Student: The target is a bacterial DUF1476 domain-containing protein: MSNRLPQHARFGSFGNNGTGPKTMSTSFDKRGEGFEKKFALDEEQKFKAEARRNKLLGLWVAEKLGIAGDAANAYAKEVVAADFEQPGDADVVHKVMRDLTAKGVALTEQELRAQMDTLMAQAIAQVKAGA

The starting design is an 86-residue minibinder: PPFPPAGKPVLLFALIDPGGRVVVRVPMFVDREPYDRETARAYARRARAFLEMLELAPGIVVRVRAASGSPELARFAALVERELAR

Folding the sequences together gives this model.
Amino acid sequence: MSNRLPQHARFGSFGNNGTGPKTMSTSFDKRGEGFEKKFALDEEQKFKAEARRNKLLGLWVAEKLGIAGDAANAYAKEVVAADFEQPGDADVVHKVMRDLTAKGVALTEQELRAQMDTLMAQAIAQVKAGA
Amino acid sequence: PPFPPAGKPVLLFALIDPGGRVVVRVPMFVDREPYDRETARAYARRARAFLEMLELAPGIVVRVRAASGSPELARFAALVERELAR
């Protein structure tokens, strides 16, 4: 009966978990048009993309903080961990803005969120490519 | 009430080194019911995605515990742990 093969593989298929909680700013598609919905990500791909985006963001911010090597990787892990507690970007944005402000880096939250949108597109592409 | 809202169910993901010491506990809020296997699978998938990005050292074991004494949440933590190990 069961051949251990996947029943089917579909691009963009997703399970509707019906969680009800809104991500970050409570608006479903308010910012950035919700790349997850635009690309029809399933739930696992969504979680992987979010985690990967946070890692990419952490590395980008580490450059602006003047940190390199192992310290940059450690910072990126802190950014990934900042989003672990609950869905939504608020904790990540607050951590990163605080760290940038403490170093005197002039970046607005709006500019940060725009960069996060760019990095989310990269993260989605990497997740879909199997990276 | 404290921020975040008081009484919100929390799972603690304990990262344990090969010597058996807990090196860190990472909290995750639980905001979905019912506390069944399908719900646990969703939380395990999210946890796995994030934990993989942390590039944990070889031999790190992850245990999942309820932050409160709720027997229902404790059973749910065990389900999440089982799904995470898959």

Where do they meet?

Tutor: The structures and outcomes here are all computational predictions, not assay results. The site is mostly helical, covering parts of the target from E43 to K55 and from K77 to F84, plus the loop E85 to P87. The binder's first helix lies against target F47, A51 and V80, and its second strand runs beside the loop. Binder F13, V26, M28, A47, F50 and L51 surround target F84.

Student: Binder A42, in the first helix, only grazes target E43 and F47. Does A42→F tend to improve or spoil binding?

Tutor: It is predicted to improve it greatly, and is carried forward. F42 rests against both residues, probably because its ring spans a gap that alanine leaves open. The binder also shifts, and its R32 loses a salt bridge to target E43.

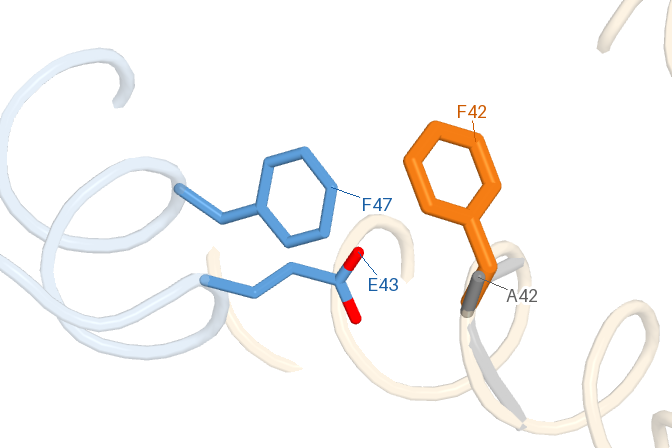
A42→F is shown by target E43 and F47, with the old binder overlaid on the new pose, the old side chain gray, the new one orange and target residues blue. Throughout, dashed lines are the polar contacts of just the one model drawn; the text follows the consensus of the predictions, so the two can differ.

Student: Binder R21 sits in a loop without lasting target contact. Does R21→D leave affinity intact?

Tutor: No, predicted affinity drops, so R21 stays. D21 has no steady partner either. The charge reverses and the pose moves, but the contacts don't explain the loss.

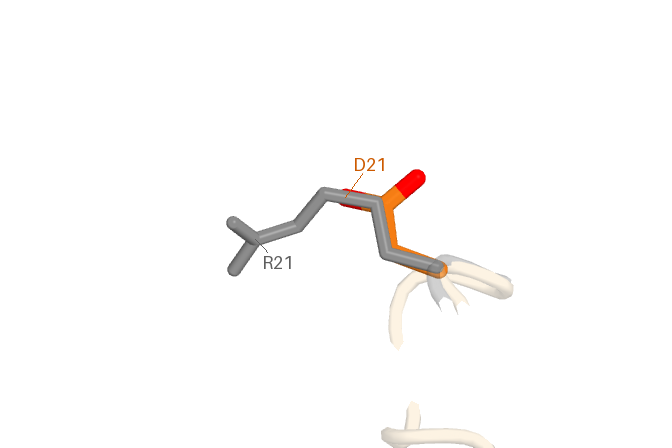
R21→D is shown with the old binder overlaid on the new pose and no target residue near enough to draw.

Student: In the binder's second strand, V24 has no steady contact, while F29 touches target E85 and Q86 and shares a backbone hydrogen bond with E85. Is the V24→R/F29→I variant a stronger binder?

Tutor: Yes, stronger in the predictions, and both substitutions are kept. R24 forms a salt bridge with target E78, while I29 preserves the contacts of F29. The new charge pair is a plausible cause, though neither substitution is tested alone.

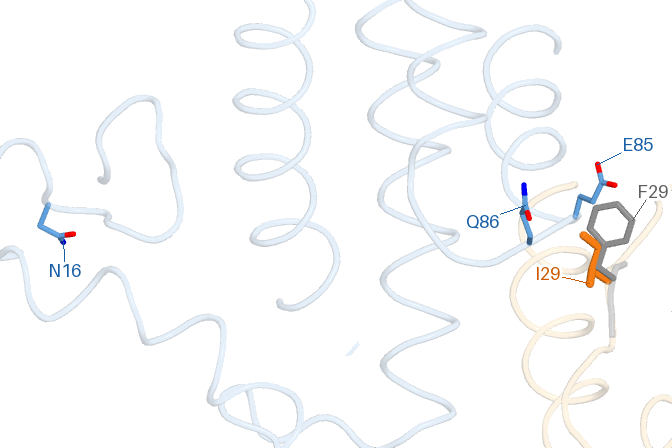
F29→I is shown with target N16, E85 and Q86.

Student: Binder V26, on the same strand, lies against target F84. Does V26→L give the target a stronger partner than the best design so far?

Tutor: Yes, a stronger partner is predicted. L26 still meets F84, and its longer side chain may fit the ring more snugly. The best design so far now carries A42→F/V24→R/F29→I/V26→L.

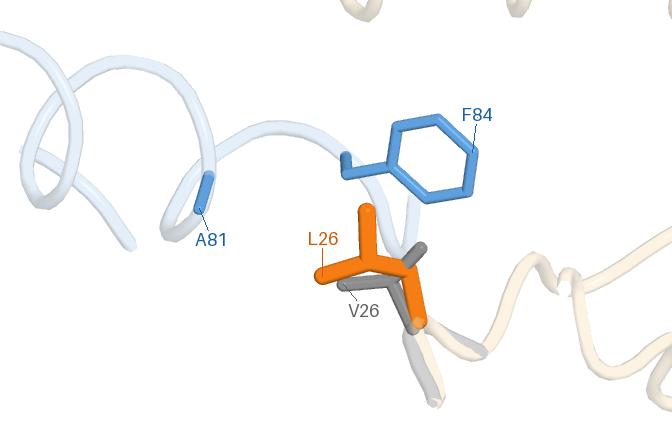
V26→L is shown by target A81 and F84, with the old binder overlaid on the new pose.

Student: Binder E38, in the first helix, and R86, at the chain's end, lack steady target contacts. Does E38→L/R86→L improve or spoil binding?

Tutor: It seems to do neither in the predictions, and is not kept. Neither leucine finds a lasting partner. A salt bridge from binder R45 to target E43, present in the best design so far, disappears without an evident net cost.

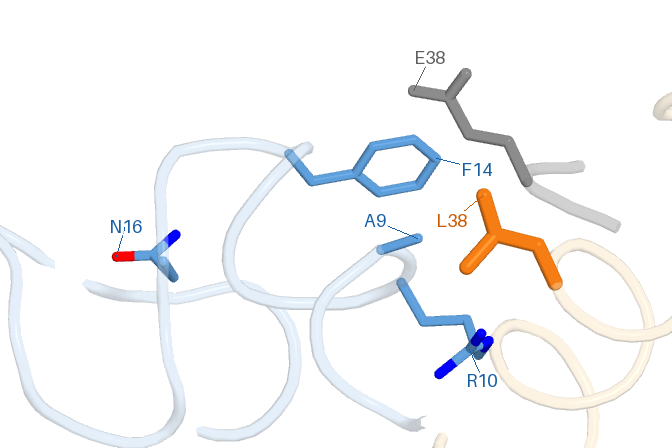
E38→L is shown with target A9, R10, F14 and N16.

Student: Binder F50, in the first helix, touches target A51, V80, D83 and F84. Does F50→L leave affinity intact?

Tutor: Yes, predicted affinity is intact, though without a gain F50 stays. L50 touches only F84. Binder A47 loses contact with that ring, while binder M53 gains a hydrogen bond from its backbone to target K55. The rearrangement may offset the lost packing.

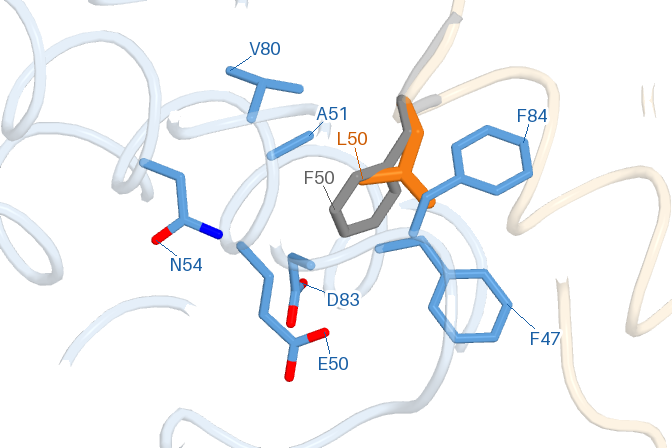
F50→L is shown with target residues including A51, V80, D83 and F84.

Student: Binder L84, in the second helix, makes no stable contact with the target. Is the L84→I variant a stronger binder?

Tutor: No, it is expected to bind about as well, and is set aside. I84 also lacks a partner, so exchanging similar hydrophobic side chains probably matters little here.

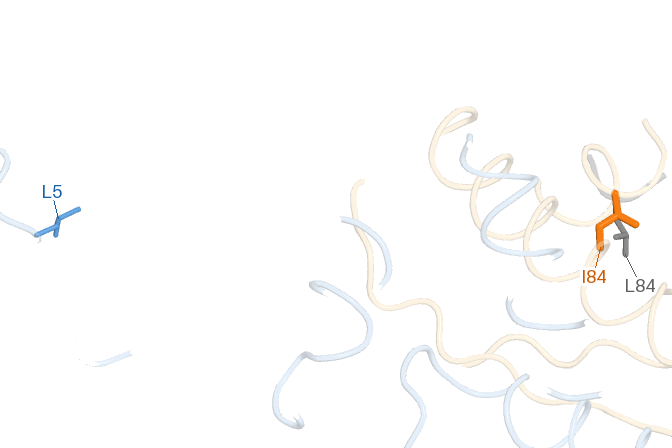
L84→I is shown with target L5.

Student: Back at binder F50, which meets target A51, V80, D83 and F84, does F50→D make a stronger partner than the best design so far?

Tutor: No, an equivalent one by prediction, so it is not adopted. D50 touches V80 and F84 but sits near the like charge of target D83. The bond from binder M53 to target K55 appears again, and the bridge from binder R45 to target E43 is lost. Such repulsion would usually be costly, and the contacts don't fully explain the tolerance.

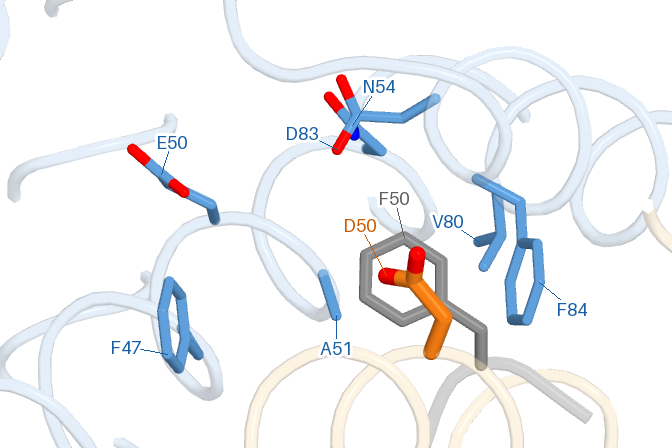
F50→D is shown with target residues including A51, V80, D83 and F84.

Student: One helical turn from F50, binder L54 lies against target K77 and V80, and its backbone hydrogen-bonds to K77. Does F50→N/L54→Q tend to improve or spoil binding?

Tutor: Neither, as modelled, so both original residues stay. N50 touches target V80 and F84 and hydrogen-bonds to the V80 backbone. Q54 meets target V80 and A81 but loses K77. The new contacts may balance those given up.

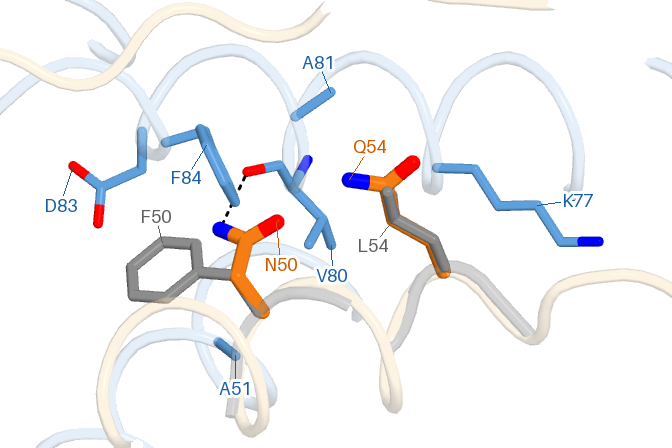
F50→N/L54→Q is shown by target K77, V80, A81 and F84, with the old binder overlaid on the new pose.

Student: Binder V62, in the third strand, has no regular target contact. Does V62→A leave affinity intact?

Tutor: Yes, computed affinity holds, but V62 is retained. Alanine makes no steady contact either, so trimming the side chain presumably takes nothing from the interface.

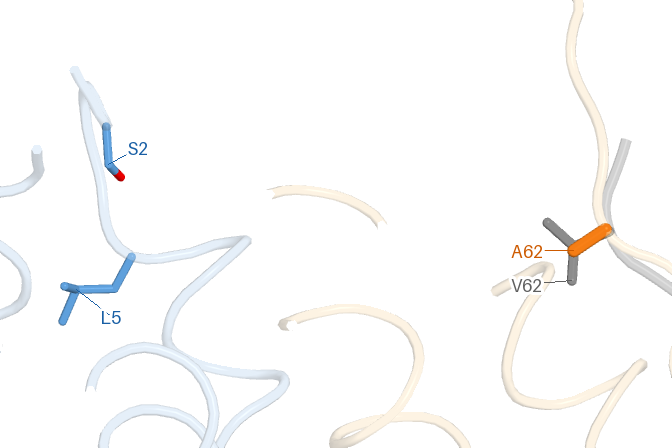
V62→A is shown with target S2 and L5.

Student: Binder K8 is a loop residue with no lasting hold on the target. Is the K8→S variant a stronger binder?

Tutor: No, it is predicted to bind about as well, and K8 stays. Serine gains no steady contact, and the positive charge here appears dispensable.

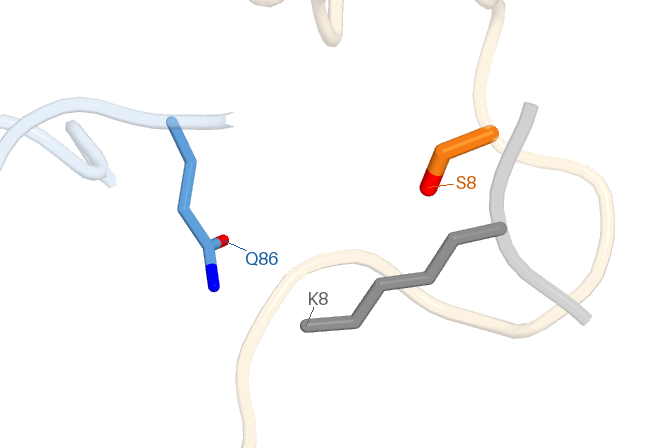
K8→S is shown with target Q86.

Student: Binder R24 pairs with target E78, while binder I29 touches target E85 and Q86 and bonds to the E85 backbone. Does R24→K/I29→L give a stronger partner than the best design so far?

Tutor: No, a weaker one is predicted, so R24 and I29 remain. K24 loses the salt bridge and only brushes target A81. L29 keeps the backbone bond and the Q86 contact but no longer nestles against E85. Lysine's shorter reach or leucine's different branching could be responsible, and this variant cannot separate them.

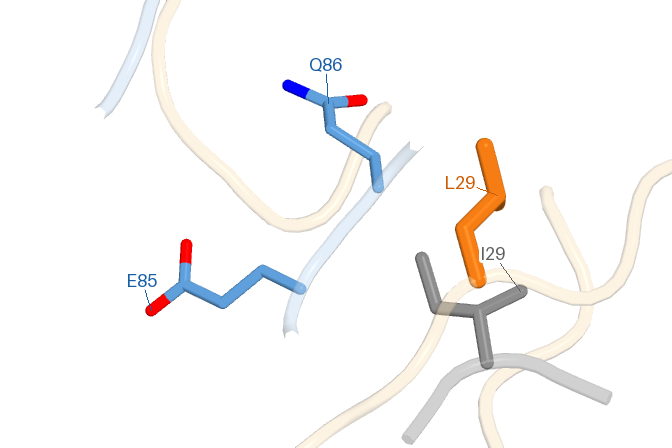
I29→L is shown with target E85 and Q86.

Student: Binder R48, in the first helix, lacks a steady target partner, as does the terminal R86. Does R48→H/R86→L improve or spoil binding?

Tutor: The predictions suggest neither, and the pair is left out. Neither replacement engages the target consistently, which probably explains the indifference.

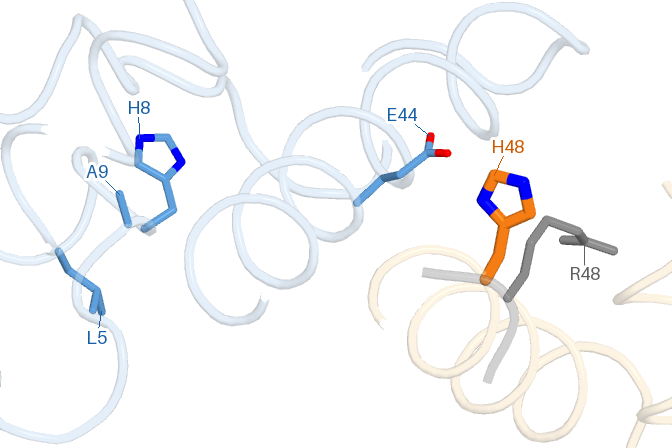
R48→H is shown with target L5, H8, A9 and E44.

Student: Binder R32, in a loop, now has no stable target contact, and nor does binder L84. Does R32→Q/L84→Y leave affinity intact?

Tutor: Yes, modelled affinity is intact, and the best design so far is unchanged. Q32 just skims target P21 and K22, probably too lightly to matter, while Y84 finds no steady partner.

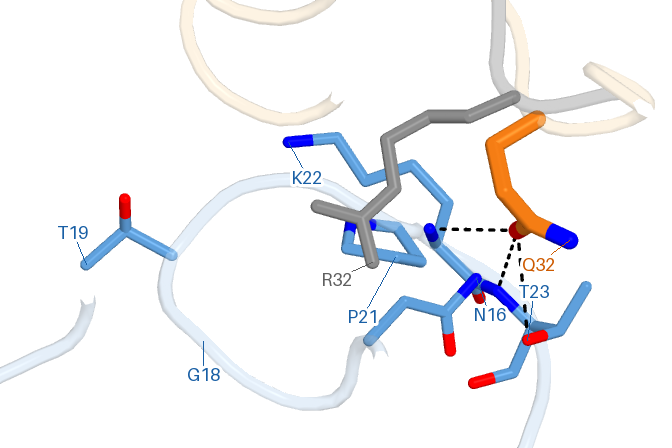
R32→Q is shown with target residues including P21 and K22.

Student: Binder L26 rests on target F84, while binder R63, in the third strand, has no lasting contact. Is the L26→Y/R63→F variant a stronger binder?

Tutor: No, it is predicted to be weaker, and is dropped. Y26 touches target A81 as well as F84, and F63 has no steady partner. Tyrosine may be too bulky or polar beside F84, although the substitution at 63 could also contribute.

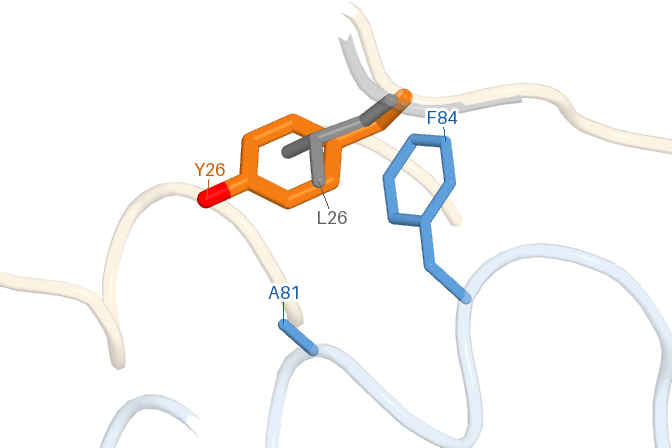
L26→Y is shown with target A81 and F84.

Student: Binder I29 lies against target E85 and Q86, with its backbone bond to E85. Does I29→P give the target a stronger partner than the best design so far?

Tutor: No, a weaker one in the predictions. P29 still touches E85 but loses the backbone bond and the Q86 contact. Binder R46 gains packing against target F84 but loses its hydrogen bond to the Q86 backbone. Phenylalanine, isoleucine and leucine all keep the E85 bond, so proline's lack of a backbone NH is a likely cause.

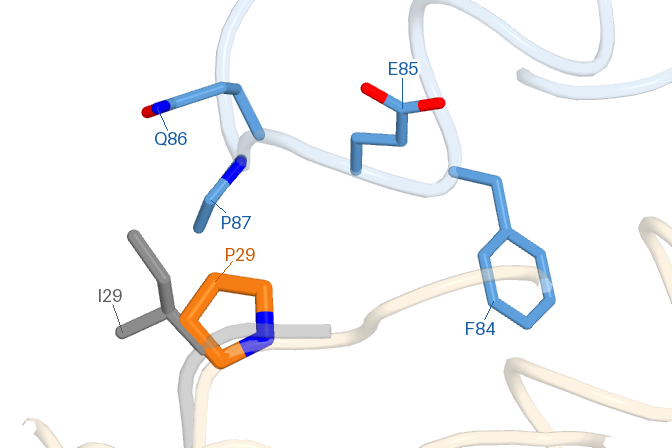
I29→P is shown with target F84, E85, Q86 and P87.

Student: Which design is best overall?

Tutor: The one carrying V24→R/V26→L/F29→I/A42→F. It is predicted to bind far better than the start, with a confidently modelled interface.

Its sequence is: PPFPPAGKPVLLFALIDPGGRVVRRLPMIVDREPYDRETARFYARRARAFLEMLELAPGIVVRVRAASGSPELARFAALVERELAR

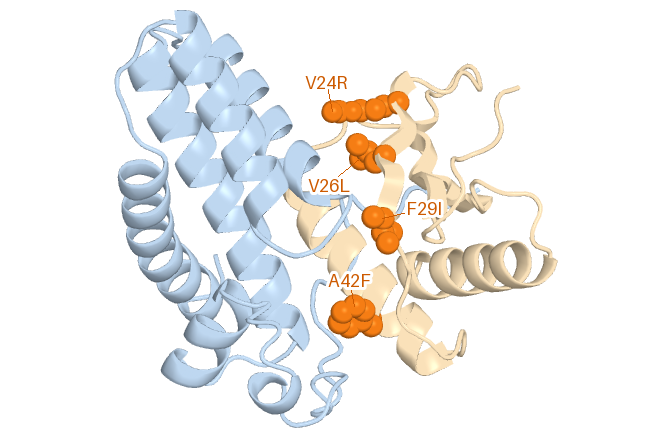
The final complex is shown with the target pale blue, the binder pale orange and side chains that differ from the start as orange spheres.

Student: What does this target want from a binder?

Tutor: The predictions favor hydrophobic cover for two target rings, F47 and F84. A large side chain, phenylalanine, at binder position 42 meets F47 and gives the clearest gain. Leucine is preferred over valine at 26, where it joins binder F13, M28, A47 and L51 around F84.

They also favor polar links around that packing: arginine at binder 24 reaching target E78, together with isoleucine at 29, whose backbone bonds to target E85. Binder R46 bonds to the target backbone at D83, F84 and Q86, and binder E55 pairs with target K55 and K77, though neither position is varied. Binder 50 accepts smaller and even charged residues despite its central place, and most substitutions away from the interface change little.

The predictions argue against proline at binder 29, aspartate at 21, and the combinations R24→K/I29→L and L26→Y/R63→F.